An aspartate in a loop, flanked by a glutamate-rich strand, marks this site on the target, a phage head closure protein from Bacillota. The binder is a nanobody. All structures here are predicted, and every verdict on binding is computed from them rather than measured.

Target sequence: MNKRYYRKYIEKLIAANPSTITIKRKEKIDDGYGGEIIEDVEITETIRFYEKKARREVKSNYGTTYVGVEVTKILALHDADIREKDTFEHEGKTYRVLFVENYFDICKQIELEVVA

Starting nanobody: DVQLVESGGGLVQPGGSLRLSCAASGFLSEDSLSGWFRQAPGKEREFIGAINYSGTRIYYAVSEKGRFTISRDNSKNTLYLQMNSLRPEDTAVYYCAAIQKPTPSPYYYYAYDYWGQGTLVTVSS

Predicted complex (target, then binder):
């Protein structure tokens, strides 16, 4: 598989419908005196949201049925700095990263949950 | 290899704004990370923020959040630092830096291989 070729294709897909998210983390950074402190840092990532169809089991008095639901996901570059349990706010919702799937080192496909 | 030259430093009053530029000559890898640091007298270099080559990922120290913005223009091979709401404690020599490969430690100045000469920013009445 030609990873460089497909990575460029992913870049173009993201650029066609981009969104910017900001992730906050606590990191050790230089304090300017030769030591380290724990400080909040912000990581801004440019990604593309997309929806994936999923099936949800619904139980009723008439037995079990399945409904289609849409799960919000992120398409991100292969080297995106997005990790499981990261949270961010976007368009009035708070999301948490559930899973980060590295697709053959070509891109990351990231599953989200809405937590507020 | 790459050579970095900062410009845009100078004297500015508190509350003012300043835009620093870092012109790169030579080759910057698509995997590179470019950053801004500053160094006040008696201190080591302090991390401000960093941006990847494509501009899709930007790191900021939260202490500078909302006042400083990092951007780049790859058509001019130039990195920018927009500084707003400047305070006397922002007085420092400002450096741009680069590394040609991914790093897990973008916050540490010793992770970066290439450095500019620095540009002085003085914030004083």
């Amino acid at each position: 598989m030609n990873k460089r070729y497909y990575r460029k294709y992913i870049e173009k897909l993201i650029a066609a419908n981009p969104s910017t998210i900001t992730i906050k983390r606590k990191e050790k950074i230089d304090d300017g005196y030769g030591g380290e402190i724990i400080e909040d840092v912000e990581i801004t990532e440019t990604i593309r949201f997309y929806e994936k169809k999923a099936r949800r089991e619904v139980k009723s008095n008439y037995g079990t049925t399945y409904v289609g639901v849409e799960v919000t996901k992120i398409l991100a570059l292969h080297d995106a700095d997005i990790r499981e349990k990261d949270t961010f706010e976007h368009e009035g919702k708070t999301y948490r990263v559930l899973f980060v799937e590295n697709y053959f080192d070509i891109c990351k496909q990231i599953e989200l949950e809405v937590v507020a | 290899d790459v050579q970095l030259v900062e410009s845009g430093g100078g004297l500015v009053q508190p509350g003012g704004s300043l835009r620093l530029s870092c012109a790169a000559s030579g080759f910057l890898s698509e995997d590179s990370l470019s950053g801004w640091f500053r160094q006040a007298p008696g201190k080591e270099r302090e991390f401000i923020g960093a941006i990847n080559y494509s501009g899709t990922r930007i790191y900021y120290a939260v202490s500078e959040k909302g006042r400083f913005t990092i951007s780049r223009d790859n058509s001019k091979n130039t990195l920018y630092l927009q500084m707003n709401s400047l305070r006397p404690e922002d007085t420092a020599v400002y450096y741009c830096a680069a590394i040609q490969k991914p790093t897990p430690s973008p916050y540490y100045y010793y992770a970066y291989d290439y450095w500019g000469q620095g540009t002085l920013v003085t914030v004083s009445s």

Numbering runs sequentially along each chain, with no antibody scheme applied. That aspartate, target Asp79, faces the binder's CDR2, which joins the adjoining framework in pairing with the target strand from Asp40 to Thr46. CDR3 lies against target Ile29, and CDR1 reaches a basic helix. Every edit is made to the binder, and the parent is the best design so far.

## Position 57

Problem: How does proline in place of Arg57, in CDR2, affect the starting design?

Solution: The variant ranks far worse. Arg57 lies against target Ile43 and Glu45 and holds target Asp79 by a salt bridge and a hydrogen bond to its backbone. Proline can form neither bond, and the complex is no longer reliably modelled.

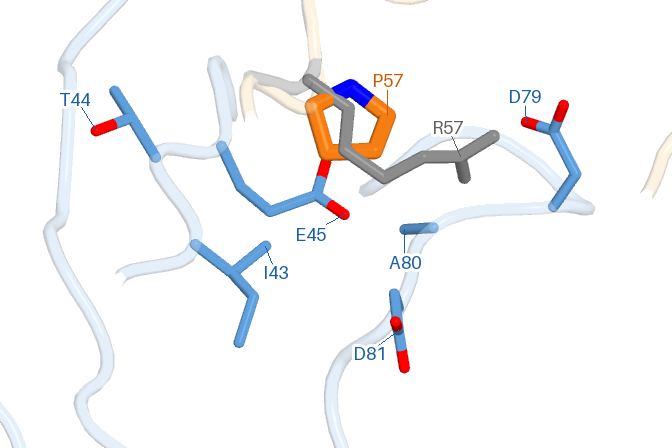
Proline (orange) in place of Arg57 (gray), laid onto the parent's pose, with target residues including Ile43, Glu45 and Asp79 in blue. Only one of the repeated predictions is pictured each time, with dashes for its possible hydrogen bonds; the discussion ignores those that don't recur across predictions.

## Position 104

Problem: What follows from arginine in place of Pro104, in CDR3?

Solution: Predicted binding is about the same, and the parent stays. Neither residue keeps contact with the target, so the added charge apparently finds no partner. Binder Tyr108 gains packing against target Lys28, without evident benefit.

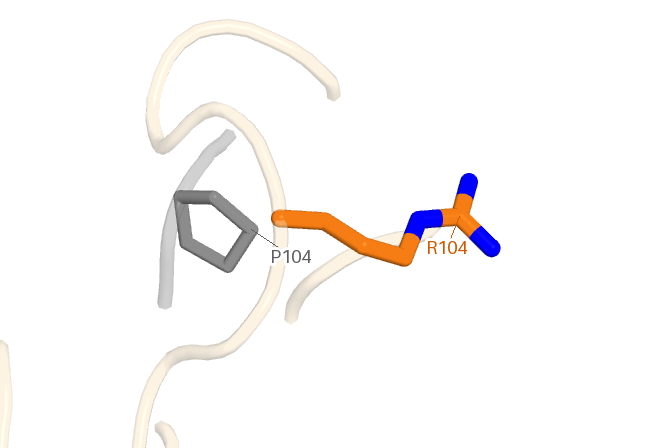
Arginine in place of Pro104, with no target residue near enough to draw.

## Position 58

Problem: How does glutamate in place of Ile58, in CDR2, fare?

Solution: It ranks worse. Ile58 pairs its backbone with that of target Thr44, while the variant's placement is uncertain. Glutamate has the same backbone groups, but its lower strand preference, or its charge beside an acidic strand, may disturb the pairing.

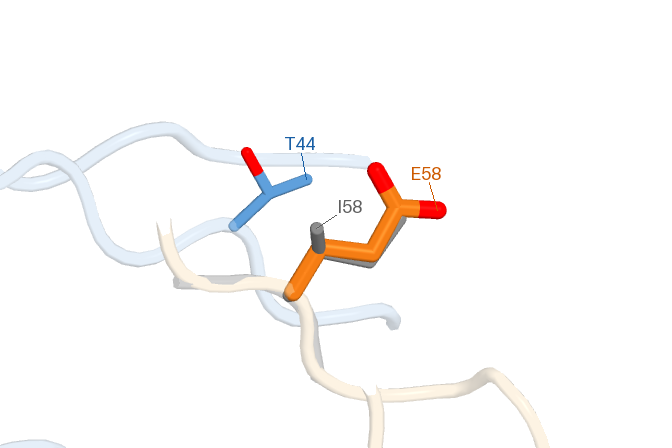
Glutamate in place of Ile58, beside target Thr44.

## Position 57

Problem: What does isoleucine in place of Arg57 do?

Solution: Predicted binding is much weaker, and no dependable arrangement emerges. Isoleucine could in principle pack against target Ile43, but it cannot reproduce arginine's polar bonds to target Asp79. Hydrophobic surface alone seems insufficient here.

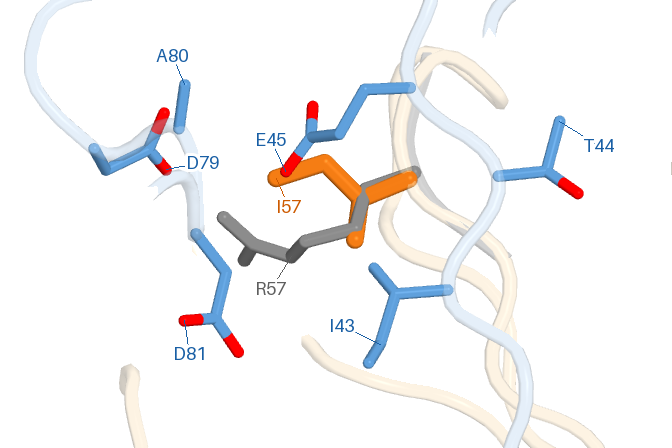
Isoleucine in place of Arg57, overlaid on the parent's pose near target Ile43, Glu45 and Asp79.

## Position 108

Problem: Where does histidine in place of Tyr108, in CDR3, rank?

Solution: It ranks better and becomes the parent. Like tyrosine, histidine bonds to the backbone of target Lys28 and rests against target Ile29 and Asp30. Its smaller ring also forms a hydrogen bond to that aspartate. Either the new bond or the reduced bulk could be responsible.

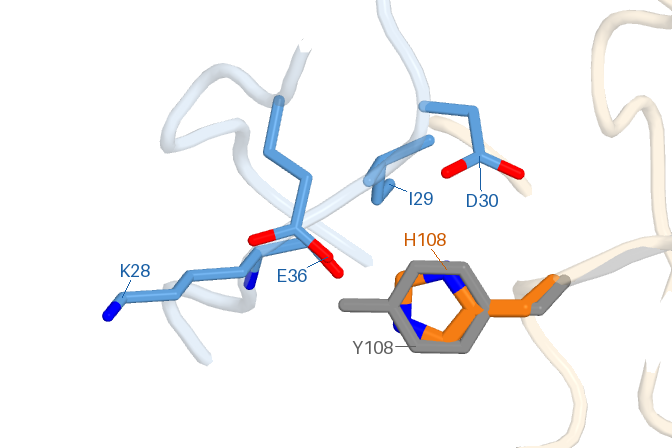
Histidine in place of Tyr108, with target Lys28, Ile29 and Asp30.

## Position 108

Problem: What happens with glutamine in place of His108?

Solution: The ranking hardly moves, so histidine stays. Glutamine touches only target Ile29, giving up the hydrogen bonds to target Lys28 and Asp30. Elsewhere, binder Arg57 gains packing on target Asp79, and binder Lys65 loses its salt bridge to target Glu42. Histidine's bonds thus look dispensable, and shedding tyrosine's bulk may have mattered more.

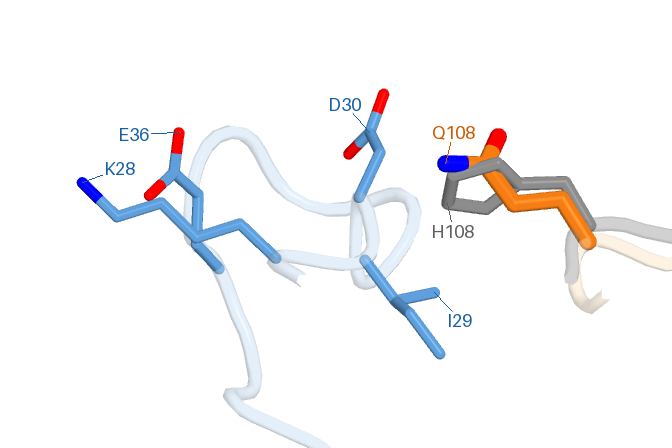
Glutamine in place of His108, with target Lys28, Ile29 and Asp30.

## Position 57

Problem: How does methionine in place of Arg57 compare with the parent?

Solution: It ranks far worse. In this parent, arginine lies along target Ile43, Glu45 and Asp81 while bonding to target Asp79. Methionine is also long and flexible, yet the variant cannot be placed with confidence, which suggests that this acidic patch needs charge or a hydrogen bond donor.

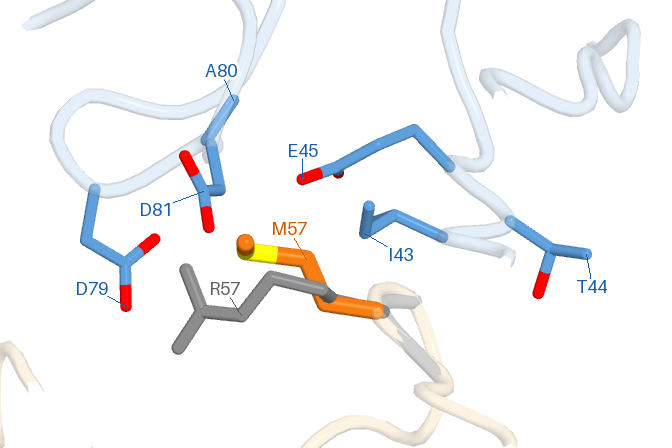
Methionine in place of Arg57, laid onto the parent's pose beside target Glu45, Asp79 and Asp81.

## Positions 57 and 108

Problem: What comes of histidine in place of Arg57 together with glutamine in place of His108?

Solution: Predicted binding is weaker, and neither new residue has trustworthy contacts. The glutamine edit was neutral alone, which points to position 57. Histidine is shorter than arginine and mostly uncharged, so it probably makes a poor partner for target Asp79.

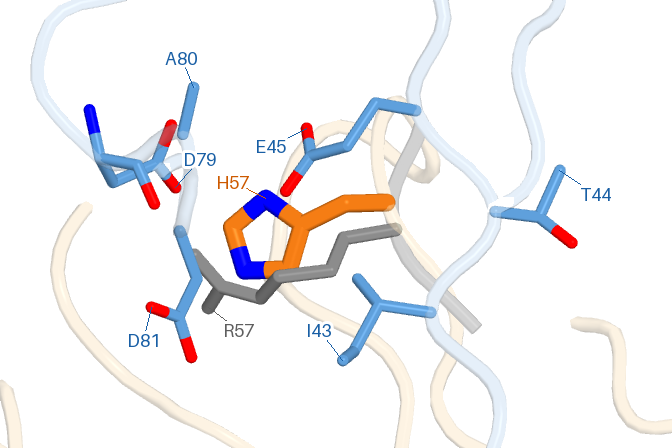
Histidine in place of Arg57, near target Glu45, Asp79 and Asp81.

## Position 57

Problem: What is the effect of tryptophan in place of Arg57?

Solution: The variant ranks far worse, with no settled position on the target. Tryptophan can donate a hydrogen bond, but its rigid, neutral ring seems ill suited to the space arginine occupies among target Glu45, Asp79 and Asp81.

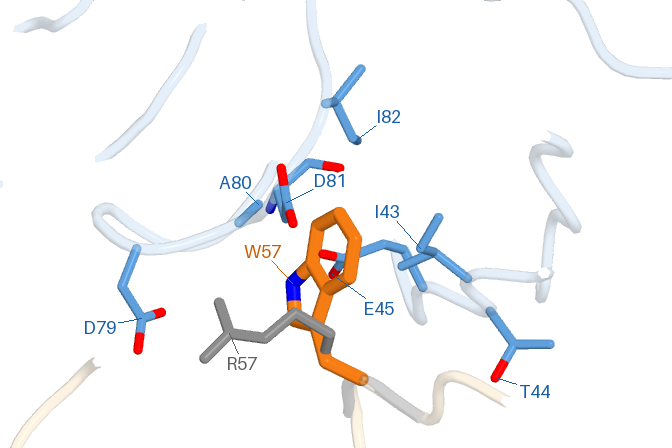
Tryptophan in place of Arg57, superposed on the parent's pose near target Glu45, Asp79, Asp81 and Ile82.

## Positions 105 and 108

Problem: How does the design fare with arginine in place of Ser105 and glycine in place of His108, both in CDR3?

Solution: It ranks about level with the parent, which is kept. Position 105 has no lasting target contact before or after, and glycine loses histidine's contacts with target Lys28, Ile29 and Asp30. Unless the edits offset each other, those contacts again appear to add little.

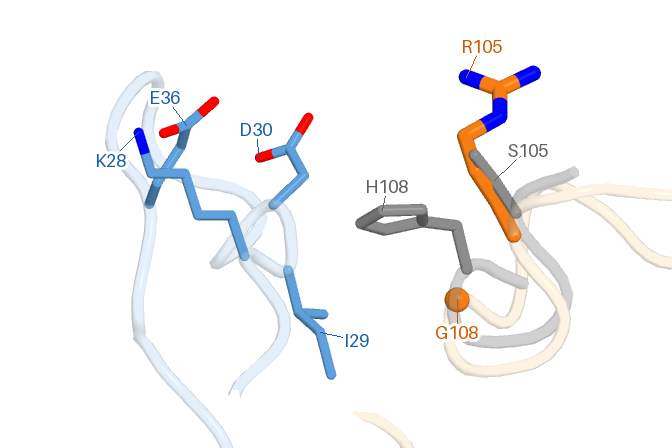
Glycine in place of His108 and arginine in place of Ser105, with target Lys28, Ile29 and Asp30.

## Position 59

Problem: What does arginine in place of Tyr59, in CDR2, bring?

Solution: Much weaker binding is predicted. Tyrosine leans on target Ile43 and Asp81 and hydrogen bonds to the latter. Arginine might seem a natural partner for aspartate, but the modelled complex becomes unreliable. The ring's fit probably matters more here than complementary charge.

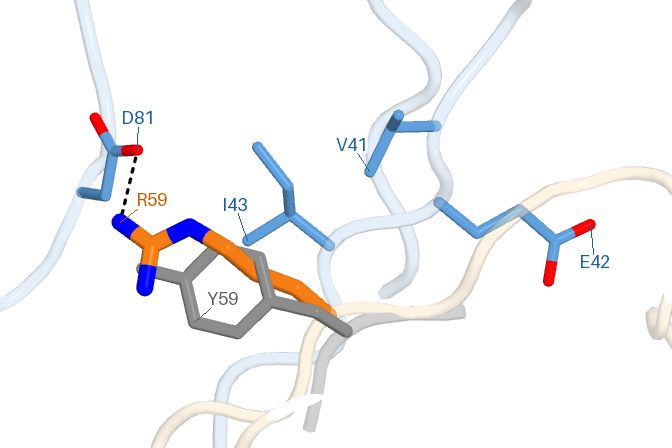
Arginine in place of Tyr59, near target Ile43 and Asp81.

## Position 56

Problem: Where does isoleucine in place of Thr56, in CDR2, leave the design?

Solution: It ranks worse. Isoleucine still touches target Leu77 but loses threonine's packing and backbone pairing with target Thr46. Binder Tyr107 also slips off target Ile29. Binder Arg57 gains a salt bridge to target Glu45 and packing on target Asp79, apparently too little to compensate.

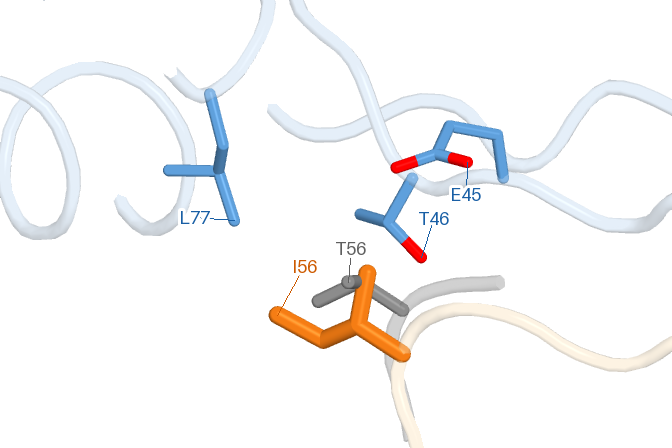
Isoleucine in place of Thr56, with target Glu45, Thr46 and Leu77.

## Position 56

Problem: What about asparagine in place of Thr56?

Solution: Predicted binding is essentially unchanged, and threonine stays. Asparagine preserves the backbone pairing with target Thr46 and the contact with target Leu77, trading packing on Thr46 for another hydrogen bond to its backbone. A small polar residue that maintains the pairing seems sufficient.

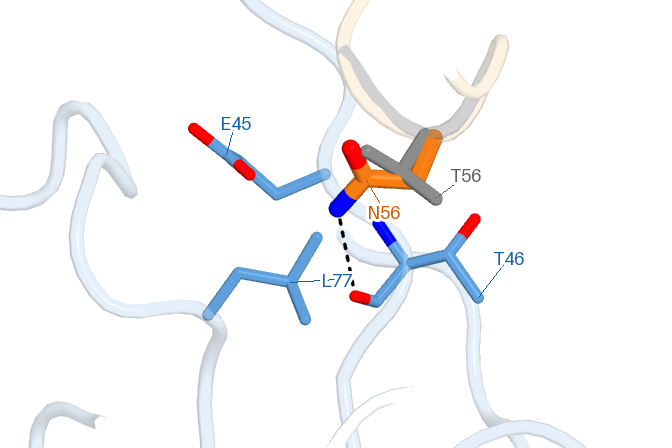
Asparagine in place of Thr56, with target Glu45, Thr46 and Leu77.

## Positions 57 and 110

Problem: What results from lysine in place of Arg57 combined with arginine in place of Tyr110, in CDR3?

Solution: Predicted binding is stronger, and both edits pass into the new parent. Lysine keeps the packing on target Glu45 and Asp81 and the bond to the backbone of target Asp79, though the salt bridge and the contact with target Ile43 go. Tyr110 only grazes target Asp30 and Glu36, whereas Arg110 forms a salt bridge with that aspartate.

Elsewhere, binder Asp31 gains a salt bridge to target Arg7 and a hydrogen bond to target His78, and binder Asn52 bonds to target Asp79. Both new side chains offer positive charge to acidic surfaces, but neither edit can be credited alone.

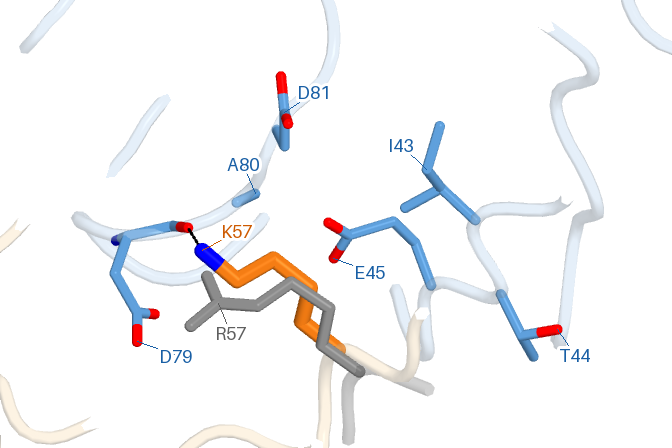
Lysine in place of Arg57, among target Glu45, Asp79 and Asp81.

## Positions 57 and 59

Problem: How does arginine in place of Lys57, with asparagine in place of Tyr59, rank?

Solution: The pair ranks far worse, and its docking is uncertain. Earlier parents accommodate Arg57, so suspicion falls on Asn59, although it is not tested alone. Asparagine is probably too short to span target Ile43 and Asp81 as tyrosine does.

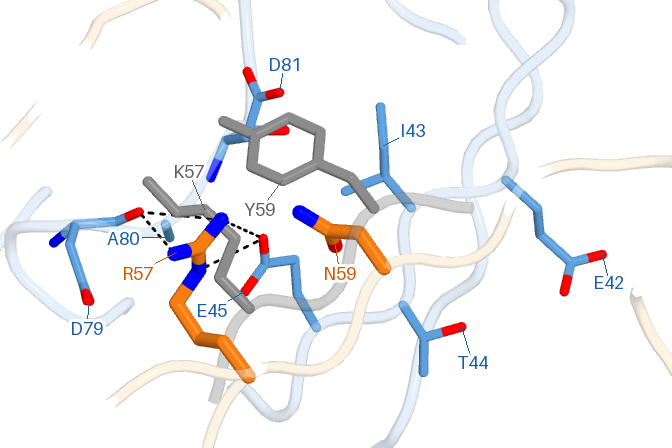
Arginine in place of Lys57 and asparagine in place of Tyr59, near target Ile43, Asp79 and Asp81.

## Position 54

Problem: What does threonine in place of Ser54, in CDR2, do to the ranking?

Solution: It makes no clear difference, so serine remains. Serine only brushes target Glu11 and Leu77, while threonine, with its extra methyl group, packs against both. Binder Glu30 gains a salt bridge to target Lys8, and the backbone of binder Tyr109 bonds to target Asp30. Added contacts need not mean stronger predicted binding.

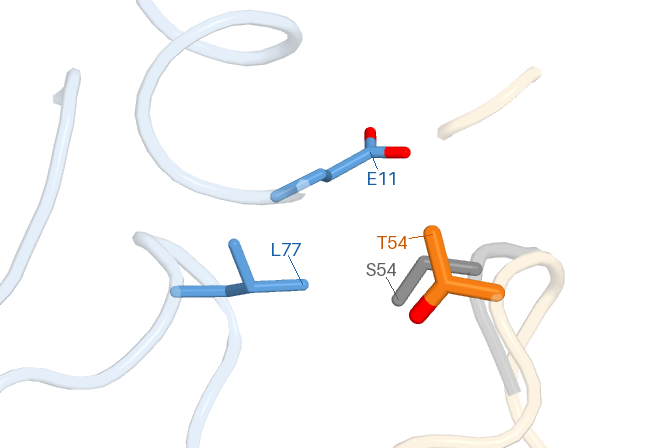
Threonine in place of Ser54, with target Glu11 and Leu77.

## Position 107

Problem: How does the design respond to glutamate in place of Tyr107, in CDR3?

Solution: Predicted binding weakens sharply, leaving no reliable model of the complex. Tyrosine covers target Glu27, Ile29 and Val41. Glutamate likely both uncovers the hydrophobic residues and brings a repelling charge toward target Glu27.

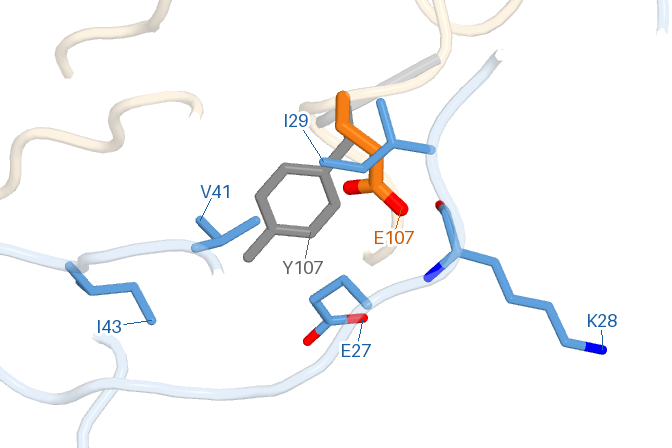
Glutamate in place of Tyr107, laid onto the parent's pose beside target Glu27, Ile29 and Val41.

## Position 30

Problem: What follows from aspartate in place of Glu30, in CDR1?

Solution: The variant ranks better and is carried forward. Both acids form a salt bridge with target Arg7, but the aspartate's backbone also bonds to target His78. The shorter side chain may let CDR1 sit closer.

Other changes are mixed, so that explanation is tentative. Binder Asn52 gains packing on target Asp79, but binder Asp31 nears the like charge of target Asp105, binder Thr56 leaves target Leu77, and binder Arg110 loses its salt bridge to target Asp30.

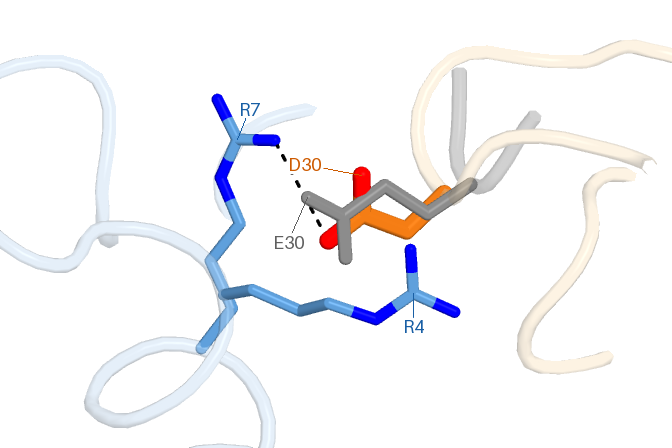
Aspartate in place of binder Glu30, with target Arg4 and Arg7.

## What the target wants

The best design overall carries Asp30, Lys57, His108 and Arg110, and it ranks far better than the start, with a confidently predicted interface.

Final nanobody: DVQLVESGGGLVQPGGSLRLSCAASGFLSDDSLSGWFRQAPGKEREFIGAINYSGTKIYYAVSEKGRFTISRDNSKNTLYLQMNSLRPEDTAVYYCAAIQKPTPSPYHYRAYDYWGQGTLVTVSS

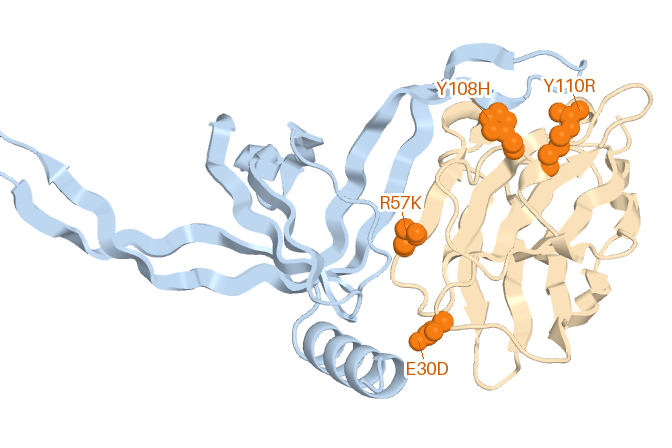
The whole final complex, with the target pale blue, the binder pale orange and side chains that differ from the start as orange spheres.

The predictions favor a binder whose backbone at positions 56, 58, 60 and 62 pairs with target Thr46, Thr44, Glu42 and Asp40. Along this stretch they prefer a small polar residue at 56, isoleucine over glutamate at 58, and a long, positive side chain at 57, facing the target's Asp79 loop.

They also favor tyrosine at binder 59, across target Ile43 and Asp81, and at binder 107, over target Ile29 and Val41. Aspartate is preferred to glutamate at binder 30, near target Arg7 and His78. Binder 108 accepts several residues smaller than tyrosine, while the separate worth of binder Arg110 is unresolved.

The changes to avoid, by these predictions, are a neutral residue at binder 57, isoleucine at 56, glutamate at 58, and charged or short replacements for the tyrosines at 59 and 107.